# Fitting a nanobody to a charged helical face of NPr

This site poses a mixed chemical problem: leucine and phenylalanine side chains lie among glutamates and arginines on a largely helical surface. A binder has to cover the greasy parts while leaving the charges with either water or a partner. The target is the phosphocarrier protein NPr from Alphaproteobacteria, and the binder is a nanobody. All structures and binding effects here are computed, not measured in a lab.

Target sequence: MPTRRFEIVNEKGLHARASARFVETVELFDARARVARDGLVAEGDSLMGLLMLTASRGTTIEVEASGAEAEAMLDALGELIATRFGEEM

Starting nanobody: EVQLVESGGGLVQPGGSLTLSCAASGFALSKGNNAWYRQAPGKKRELVAGILRDDFLIYMDSVKGRFTISRDNAKNSVYLQMNSLRAEDTAVYYCAAQRPSGVSGRGSKYYWGQGTLVTVSS

Predicted starting complex, target first:
């Protein structure tokens, strides 16, 4: 099961809009994501779960992926995070 | 009766362009994510481009800068503009739309069209 670490770089972190885009990106793939921060764990398709991670700018999340499109999903999530979820800041 | 109907596929030379269309009936496309997938002979089906419910766009690296996904809510349709086509773009292209009732789960959450063939060849 591939795993990657991503640094949160947008100003607001995994707030409601960013988390929604994360969830919706996960839902494009035949794959599942499990997201972890400091012992807190959320399913990648759970908006409330992601919000409860409280991942602010500068924190690192770990994403473990499984399923037929796991690597492609991780690539897309990496791009999404690196581009600040499409936010200017 | 939910239906997704793709059109616009065909034979095109390398460097050429095609526009794929996907018309939905029986539900509103804008209530969920929409996407184009493709399956080349002997390969797994792969995501090409997605448009999220809030119109945010996602492209796989292999098509960035060449393909554009768009949605026309008034026509309840999603499109894929394909430019600078290459032989490796040859595939059956499928339109997919997220079901409005949005329960957890993967494969059963999407409606799928029957596909439209794109062949890029000299």
């Amino acid at each position: 099961m591939p795993t990657r670490r991503f640094e949160i770089v947008n100003e607001k972190g995994l707030h409601a809009r960013a988390s929604a885009r994360f969830v919706e990106t996960v839902e494009l793939f035949d794959a599942r994501a499990r997201v972890a921060r400091d012992g807190l764990v959320a399913e990648g398709d759970s908006l409330m779960g992601l919000l409860m991670l409280t991942a602010s700018r500068g924190t690192t999340i770990e994403v473990e992926a499984s399923g037929a499109e796991a690597e492609a999903m991780l690539d897309a999530l990496g791009e999404l995070i690196a581009t600040r979820f499409g936010e200017e800041m | 009766e939910v239906q997704l109907v793709e059109s616009g596929g065909g034979l095109v030379q390398p460097g050429g362009s095609l526009t794929l269309s996907c018309a939905a009936s029986g539900f509103a496309l804008s209530k969920g994510n929409n996407a184009w997938y493709r399956q080349a002979p002997g390969k797994k089906r792969e995501l090409v481009a997605g448009i999220l419910r809030d119109d945010f766009l996602i492209y796989m690296d292999s098509v960035k800068g060449r393909f554009t996904i768009s949605r026309d809510n008034a026509k309840n349709s999603v499109y894929l503009q394909m430019n600078s086509l290459r032989a490796e773009d040859t595939a059956v292209y499928y339109c997919a739309a997220q079901r409005p009732s949005g329960v957890s789960g993967r494969g059963s959450k999407y409606y799928w069209g029957q596909g439209t063939l794109v062949t890029v060849s000299s």

Numbering runs sequentially along each chain, not by an antibody scheme. Each variant is compared with the baseline, meaning the best design so far.

## G50V

Binder G50, in CDR2, only grazes target L28. Here's what G50V does: it sharply lowers predicted affinity. No reliable binding pose emerges, so perhaps there is no room for a branched side chain. Glycine stays.

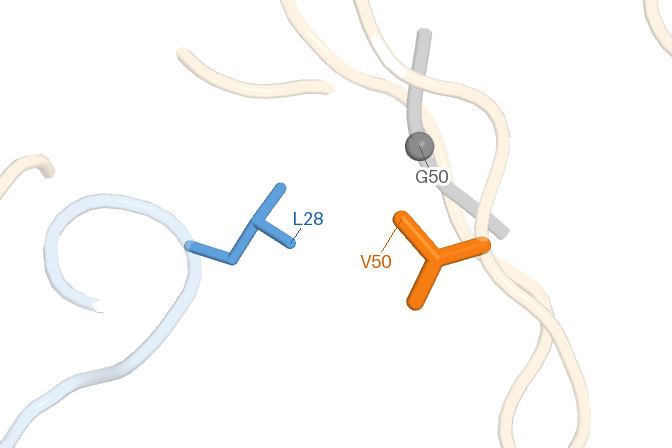
G50V beside target L28, with the old residue gray, the new one orange and the target blue. The close-ups each come from a single predicted structure, whose polar contacts are dashed; the text counts only contacts that most of the models share.

## G102Y

Binder G102, in CDR3, has no consistent target contact. Once G102Y is introduced, the predicted interaction strengthens, and this becomes the baseline.

The tyrosine lies against target A20, V23, E24 and L47 and hydrogen-bonds to E24. Binder P100 and S101 also gain contacts, while N33 and Q98 lose hydrogen bonds. The ring probably helps by covering previously unused surface.

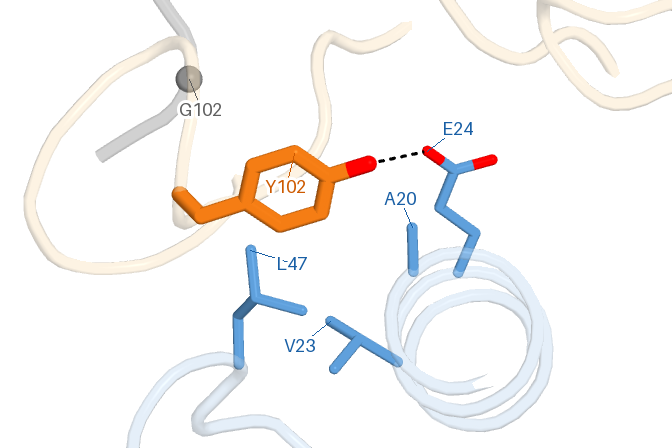
G102Y with target A20, V23, E24 and L47, the old binder overlaid on the new pose.

## F56L

Binder F56, in CDR2, rests against target R21, L80, F85 and G86. If you make F56L, predicted binding goes up, so the edit carries forward. Leucine keeps only the R21 contact, and that smaller footprint doesn't explain the gain.

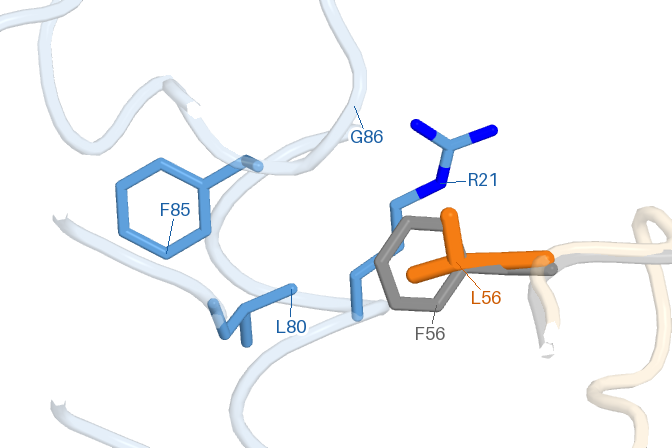
F56L with target R21, L80, F85 and G86.

## S101M

Binder S101, in CDR3, hydrogen-bonds to target E27 through both backbone and side chain. Compared with the baseline, S101M produces looser predicted binding and is dropped. Methionine holds no lasting contact, which suggests that the small hydroxyl helps seat this loop against the glutamate.

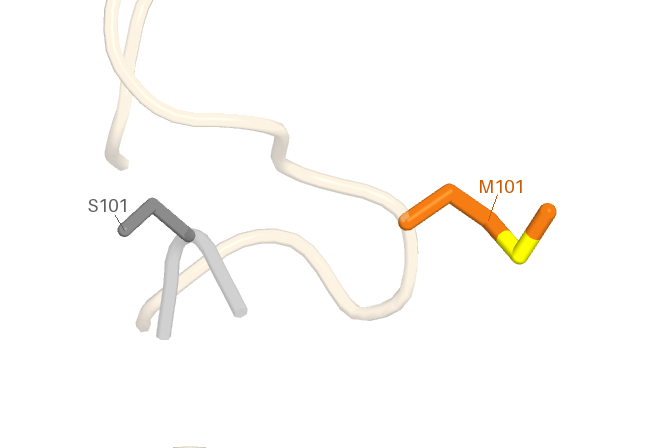
S101M, the old binder overlaid on the new pose, with no target residue near enough to draw.

## I58H

Binder I58, in CDR2, currently touches target T25. I58H greatly lowers predicted affinity, so isoleucine stays.

Histidine contacts target T25 and L28 and hydrogen-bonds to T25, but binder M60 loses target F29 as other contacts rearrange. A polar ring may fit this partly greasy patch poorly, even with a hydrogen bond available.

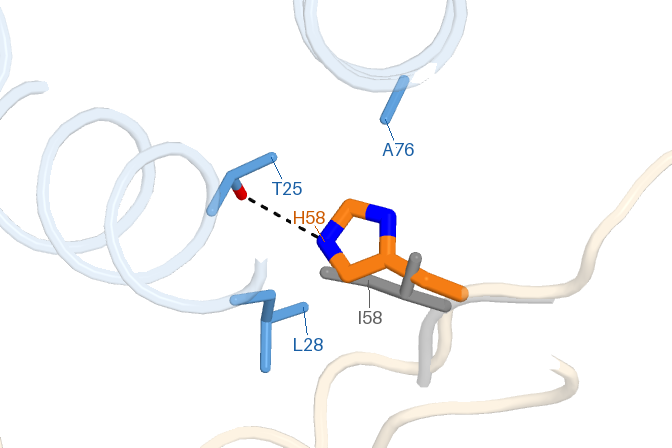
I58H with target T25, L28 and A76.

## I58Y

The same isoleucine against target T25 now becomes tyrosine. With I58Y in place, the predicted interaction weakens severely, and the baseline stands. The variant has no dependable pose. Taken with histidine, this suggests that the position suits an aliphatic side chain better than a ring.

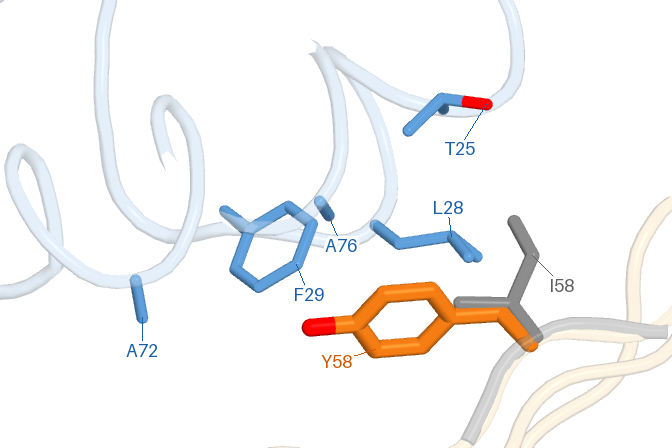
I58Y overlaid on the earlier pose, with target T25, L28, F29, A72 and A76.

## Y102K

Binder Y102 covers target A20, V23, E24 and L47 and hydrogen-bonds to E24. If you make Y102K, predicted binding goes down, so tyrosine remains.

Lysine finds no stable partner despite the nearby glutamate, and binder P100 and S101 lose contacts too. A broad ring seems more useful here than a flexible positive charge.

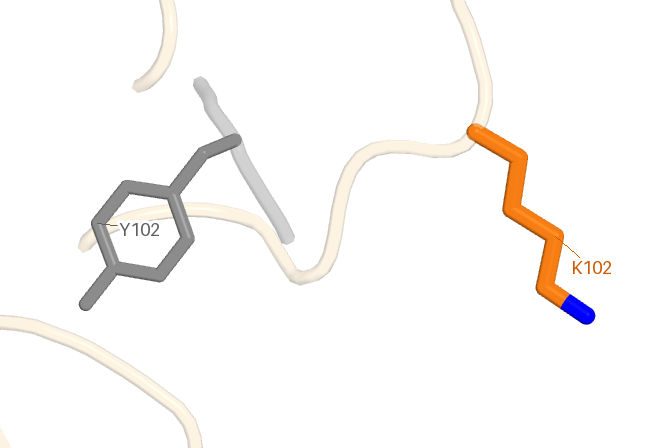
Y102K, the old binder overlaid on the new pose, with no target residue near enough to draw.

## N33V

Binder N33, in CDR1, leans on target E24 but no longer hydrogen-bonds to its backbone. N33V produces tighter predicted binding than the baseline and is kept.

Valine still touches target E24. The backbone of binder R53 gains a hydrogen bond to that glutamate, and binder D54 no longer sits near its like charge. Binder I58 trades target T25 for L28, and binder K109 reaches target E27. Valine may be cheaper to bury than an unpaired amide, though the surrounding adjustments could matter too.

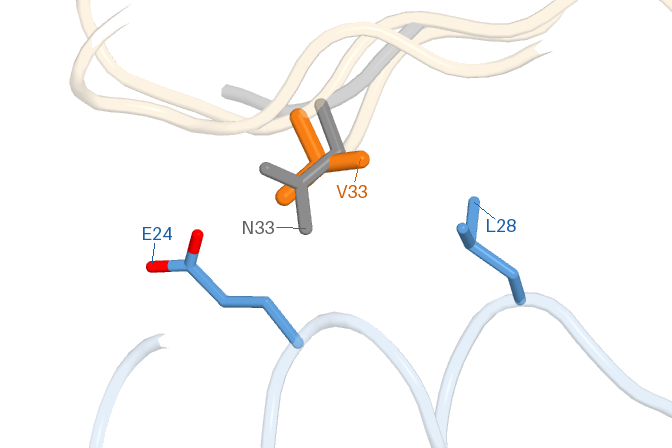
N33V with target E24 and L28.

## P100V

Binder P100, in CDR3, has no persistent contact in this baseline. Here's what P100V does: it leaves predicted affinity about unchanged, so proline stays.

Valine meets target E24 and E27, and binder Y102 regains contacts with target A20 and V23 that had lapsed. Binder K109 loses target E27. The added contacts bring no clear net benefit.

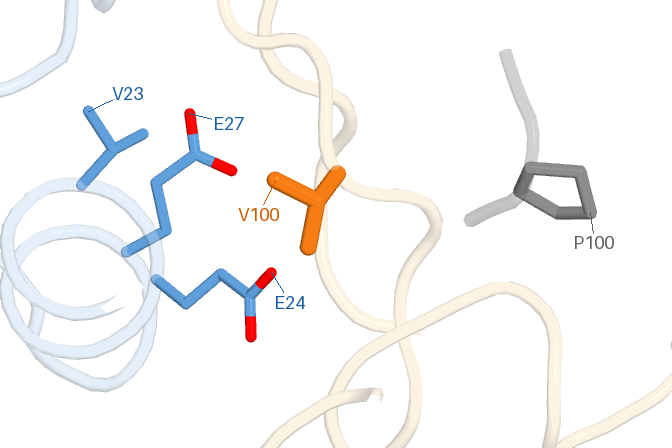
P100V with target V23, E24 and E27, the old binder overlaid on the new pose.

## R53I

Binder R53, in CDR2, hydrogen-bonds to target E24 through its own backbone. Once R53I is introduced, the predicted interaction persists at about the same strength, and the edit isn't kept. Isoleucine preserves that bond and also rests on E24. A main-chain bond needs no particular side chain, which probably explains the tolerance.

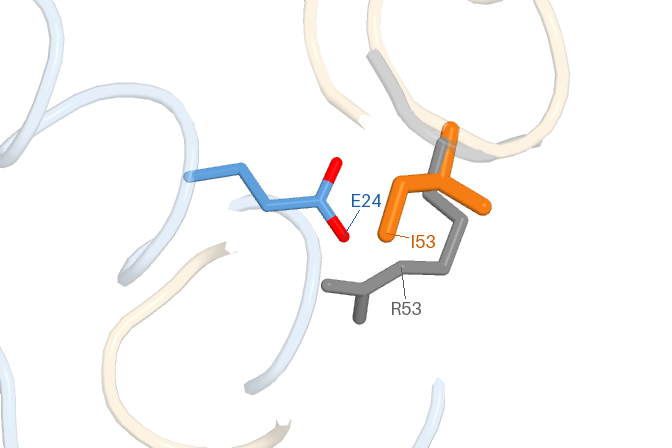
R53I with target E24.

## L52Y

Binder L52, in CDR2, sits against target R21 and E24. If you make L52Y, predicted binding goes down steeply, so leucine stays. Tyrosine keeps both contacts and adds a hydrogen bond to target T25, but the binder shifts position. Accommodating the ring likely compromises the wider fit.

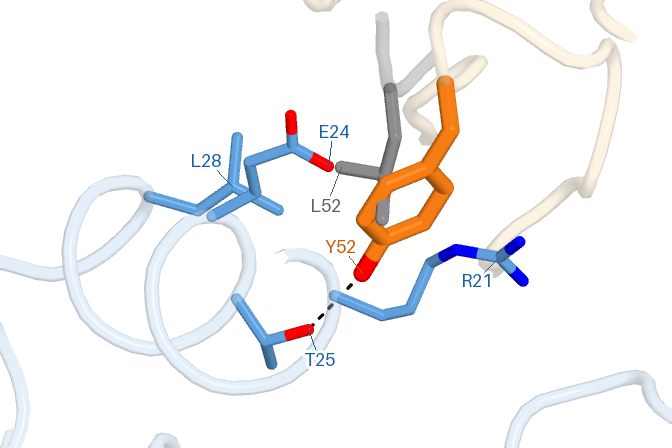
L52Y with target R21, E24, T25 and L28.

## R53H

Binder R53, with its backbone bond to target E24, now becomes histidine. R53H produces roughly equivalent predicted binding, leaving the baseline in place. Histidine retains the bond and adds packing and a side-chain hydrogen bond to E24. As with isoleucine, the backbone seems to be what counts.

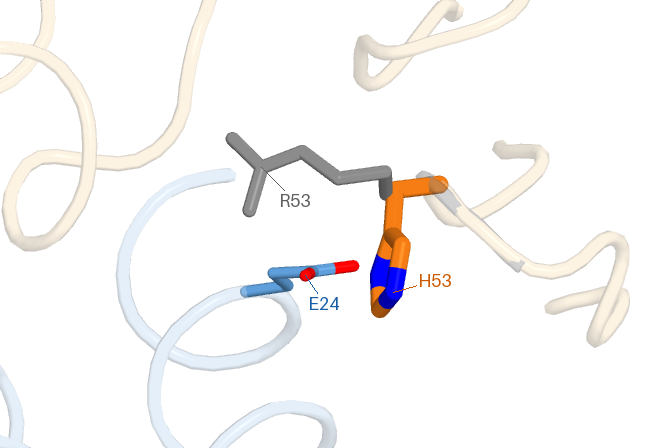
R53H with target E24.

## A35W

Binder A35, in CDR1, just brushes target L28. A35W lowers predicted affinity drastically and is discarded. No convincing pose is found. As with binder position 50, a small residue may be needed to let target L28 approach.

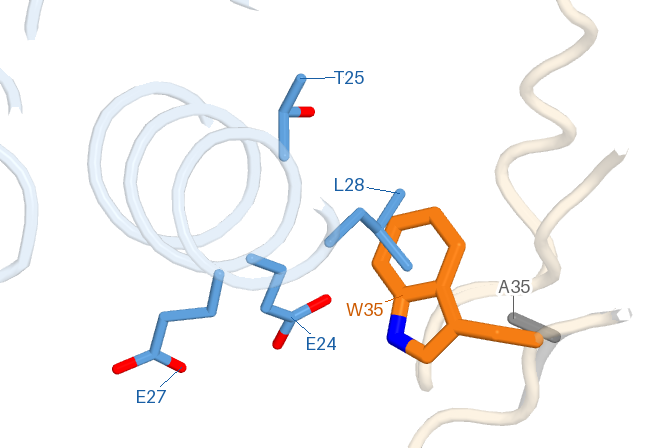
A35W overlaid on the earlier pose, with target E24, T25, E27 and L28.

## L52R

Binder L52, touching target R21 and E24, now becomes arginine. Once L52R is introduced, the predicted interaction weakens greatly, and leucine is retained.

There is no trustworthy pose to inspect. Repulsion from target R21 could contribute, but neutral tyrosine also fares badly, so excess size is the simpler shared explanation.

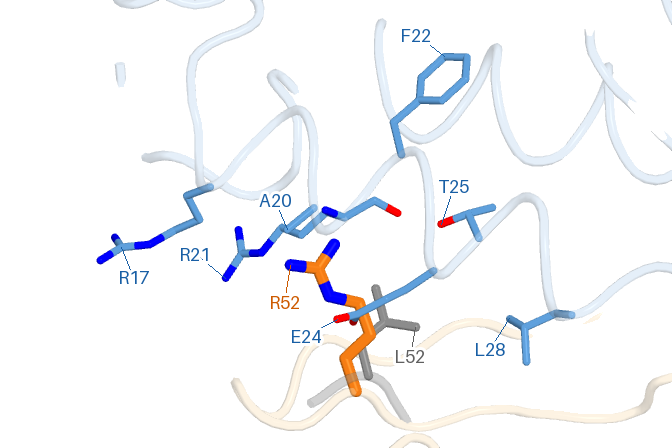
L52R overlaid on the earlier pose, with target residues including R17, R21, E24 and T25.

## Y110N

Binder Y110, in CDR3, hydrogen-bonds to the backbone of target E27. If you make Y110N, predicted binding more or less stays put, and so does the baseline. Asparagine makes no regular contact, but binder S101 regains its hydrogen bonds to target E27, which may compensate.

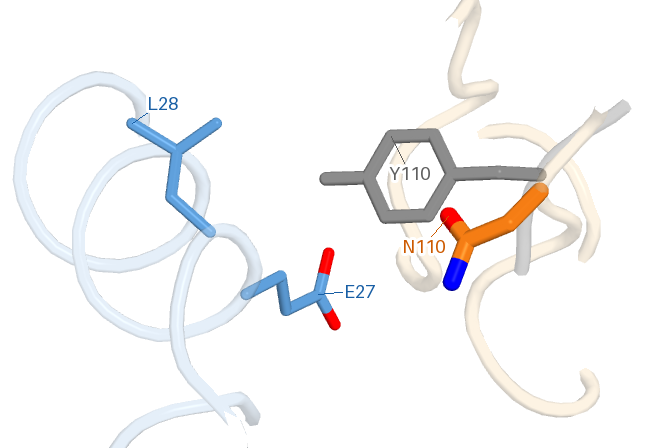
Y110N with target E27 and L28.

## L56F

Binder L56 touches only target R21, and this edit restores the starting phenylalanine. Compared with the baseline, L56F produces about equivalent predicted binding, so leucine stays.

The ring recovers target L80, F85 and G86 without clear benefit. Leucine's earlier advantage isn't evident now that N33V is present, so it may depend on context.

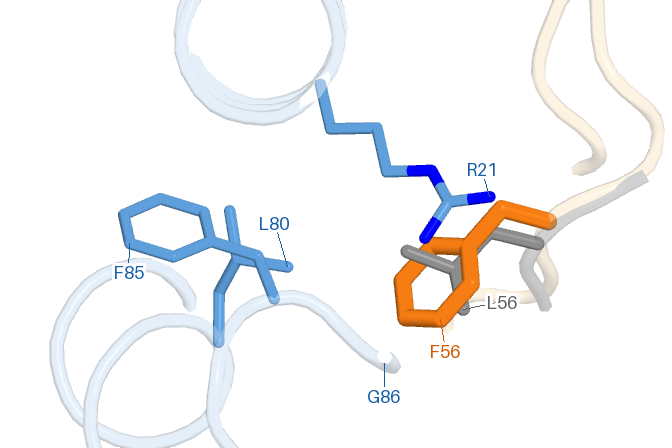
L56F with target R21, L80, F85 and G86.

## G102Y, F56L and N33V together

The best design carries these three edits. It is predicted to bind far better than the start, and its interface is modelled with confidence.

Final nanobody: EVQLVESGGGLVQPGGSLTLSCAASGFALSKGVNAWYRQAPGKKRELVAGILRDDLLIYMDSVKGRFTISRDNAKNSVYLQMNSLRAEDTAVYYCAAQRPSYVSGRGSKYYWGQGTLVTVSS

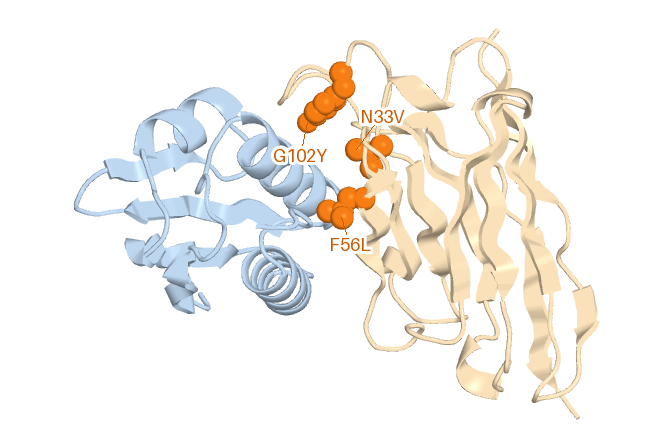
The final complex, with the target pale blue, the binder pale orange and the side chains changed by N33V, F56L and G102Y as orange spheres.

## What this target wants from a binder

The predictions favor compact nonpolar side chains against the target helix running from R21 to L28: valine at binder position 33, leucine at 52 and isoleucine at 58, with small residues at 35 and 50. They also favor tyrosine at 102 over glycine or lysine, although its contacts don't persist in the final model, and serine over methionine at 101.

Around that core, binder framework residues Y37, L47 and M60 engage the target's L28 and F29 patch. Binder D54 and K64 form salt bridges with target R21 and E79, respectively. No variant tests those five binder residues. Binder positions 53, 56, 100 and 110 tolerate the alternatives tried in the final background.

The predictions argue against added bulk at binder positions 35 and 50, polar rings at 58, and larger polar or charged residues at 52. Judge an edit by the whole fit, because at both 52 and 58 a new hydrogen bond comes with much weaker predicted binding.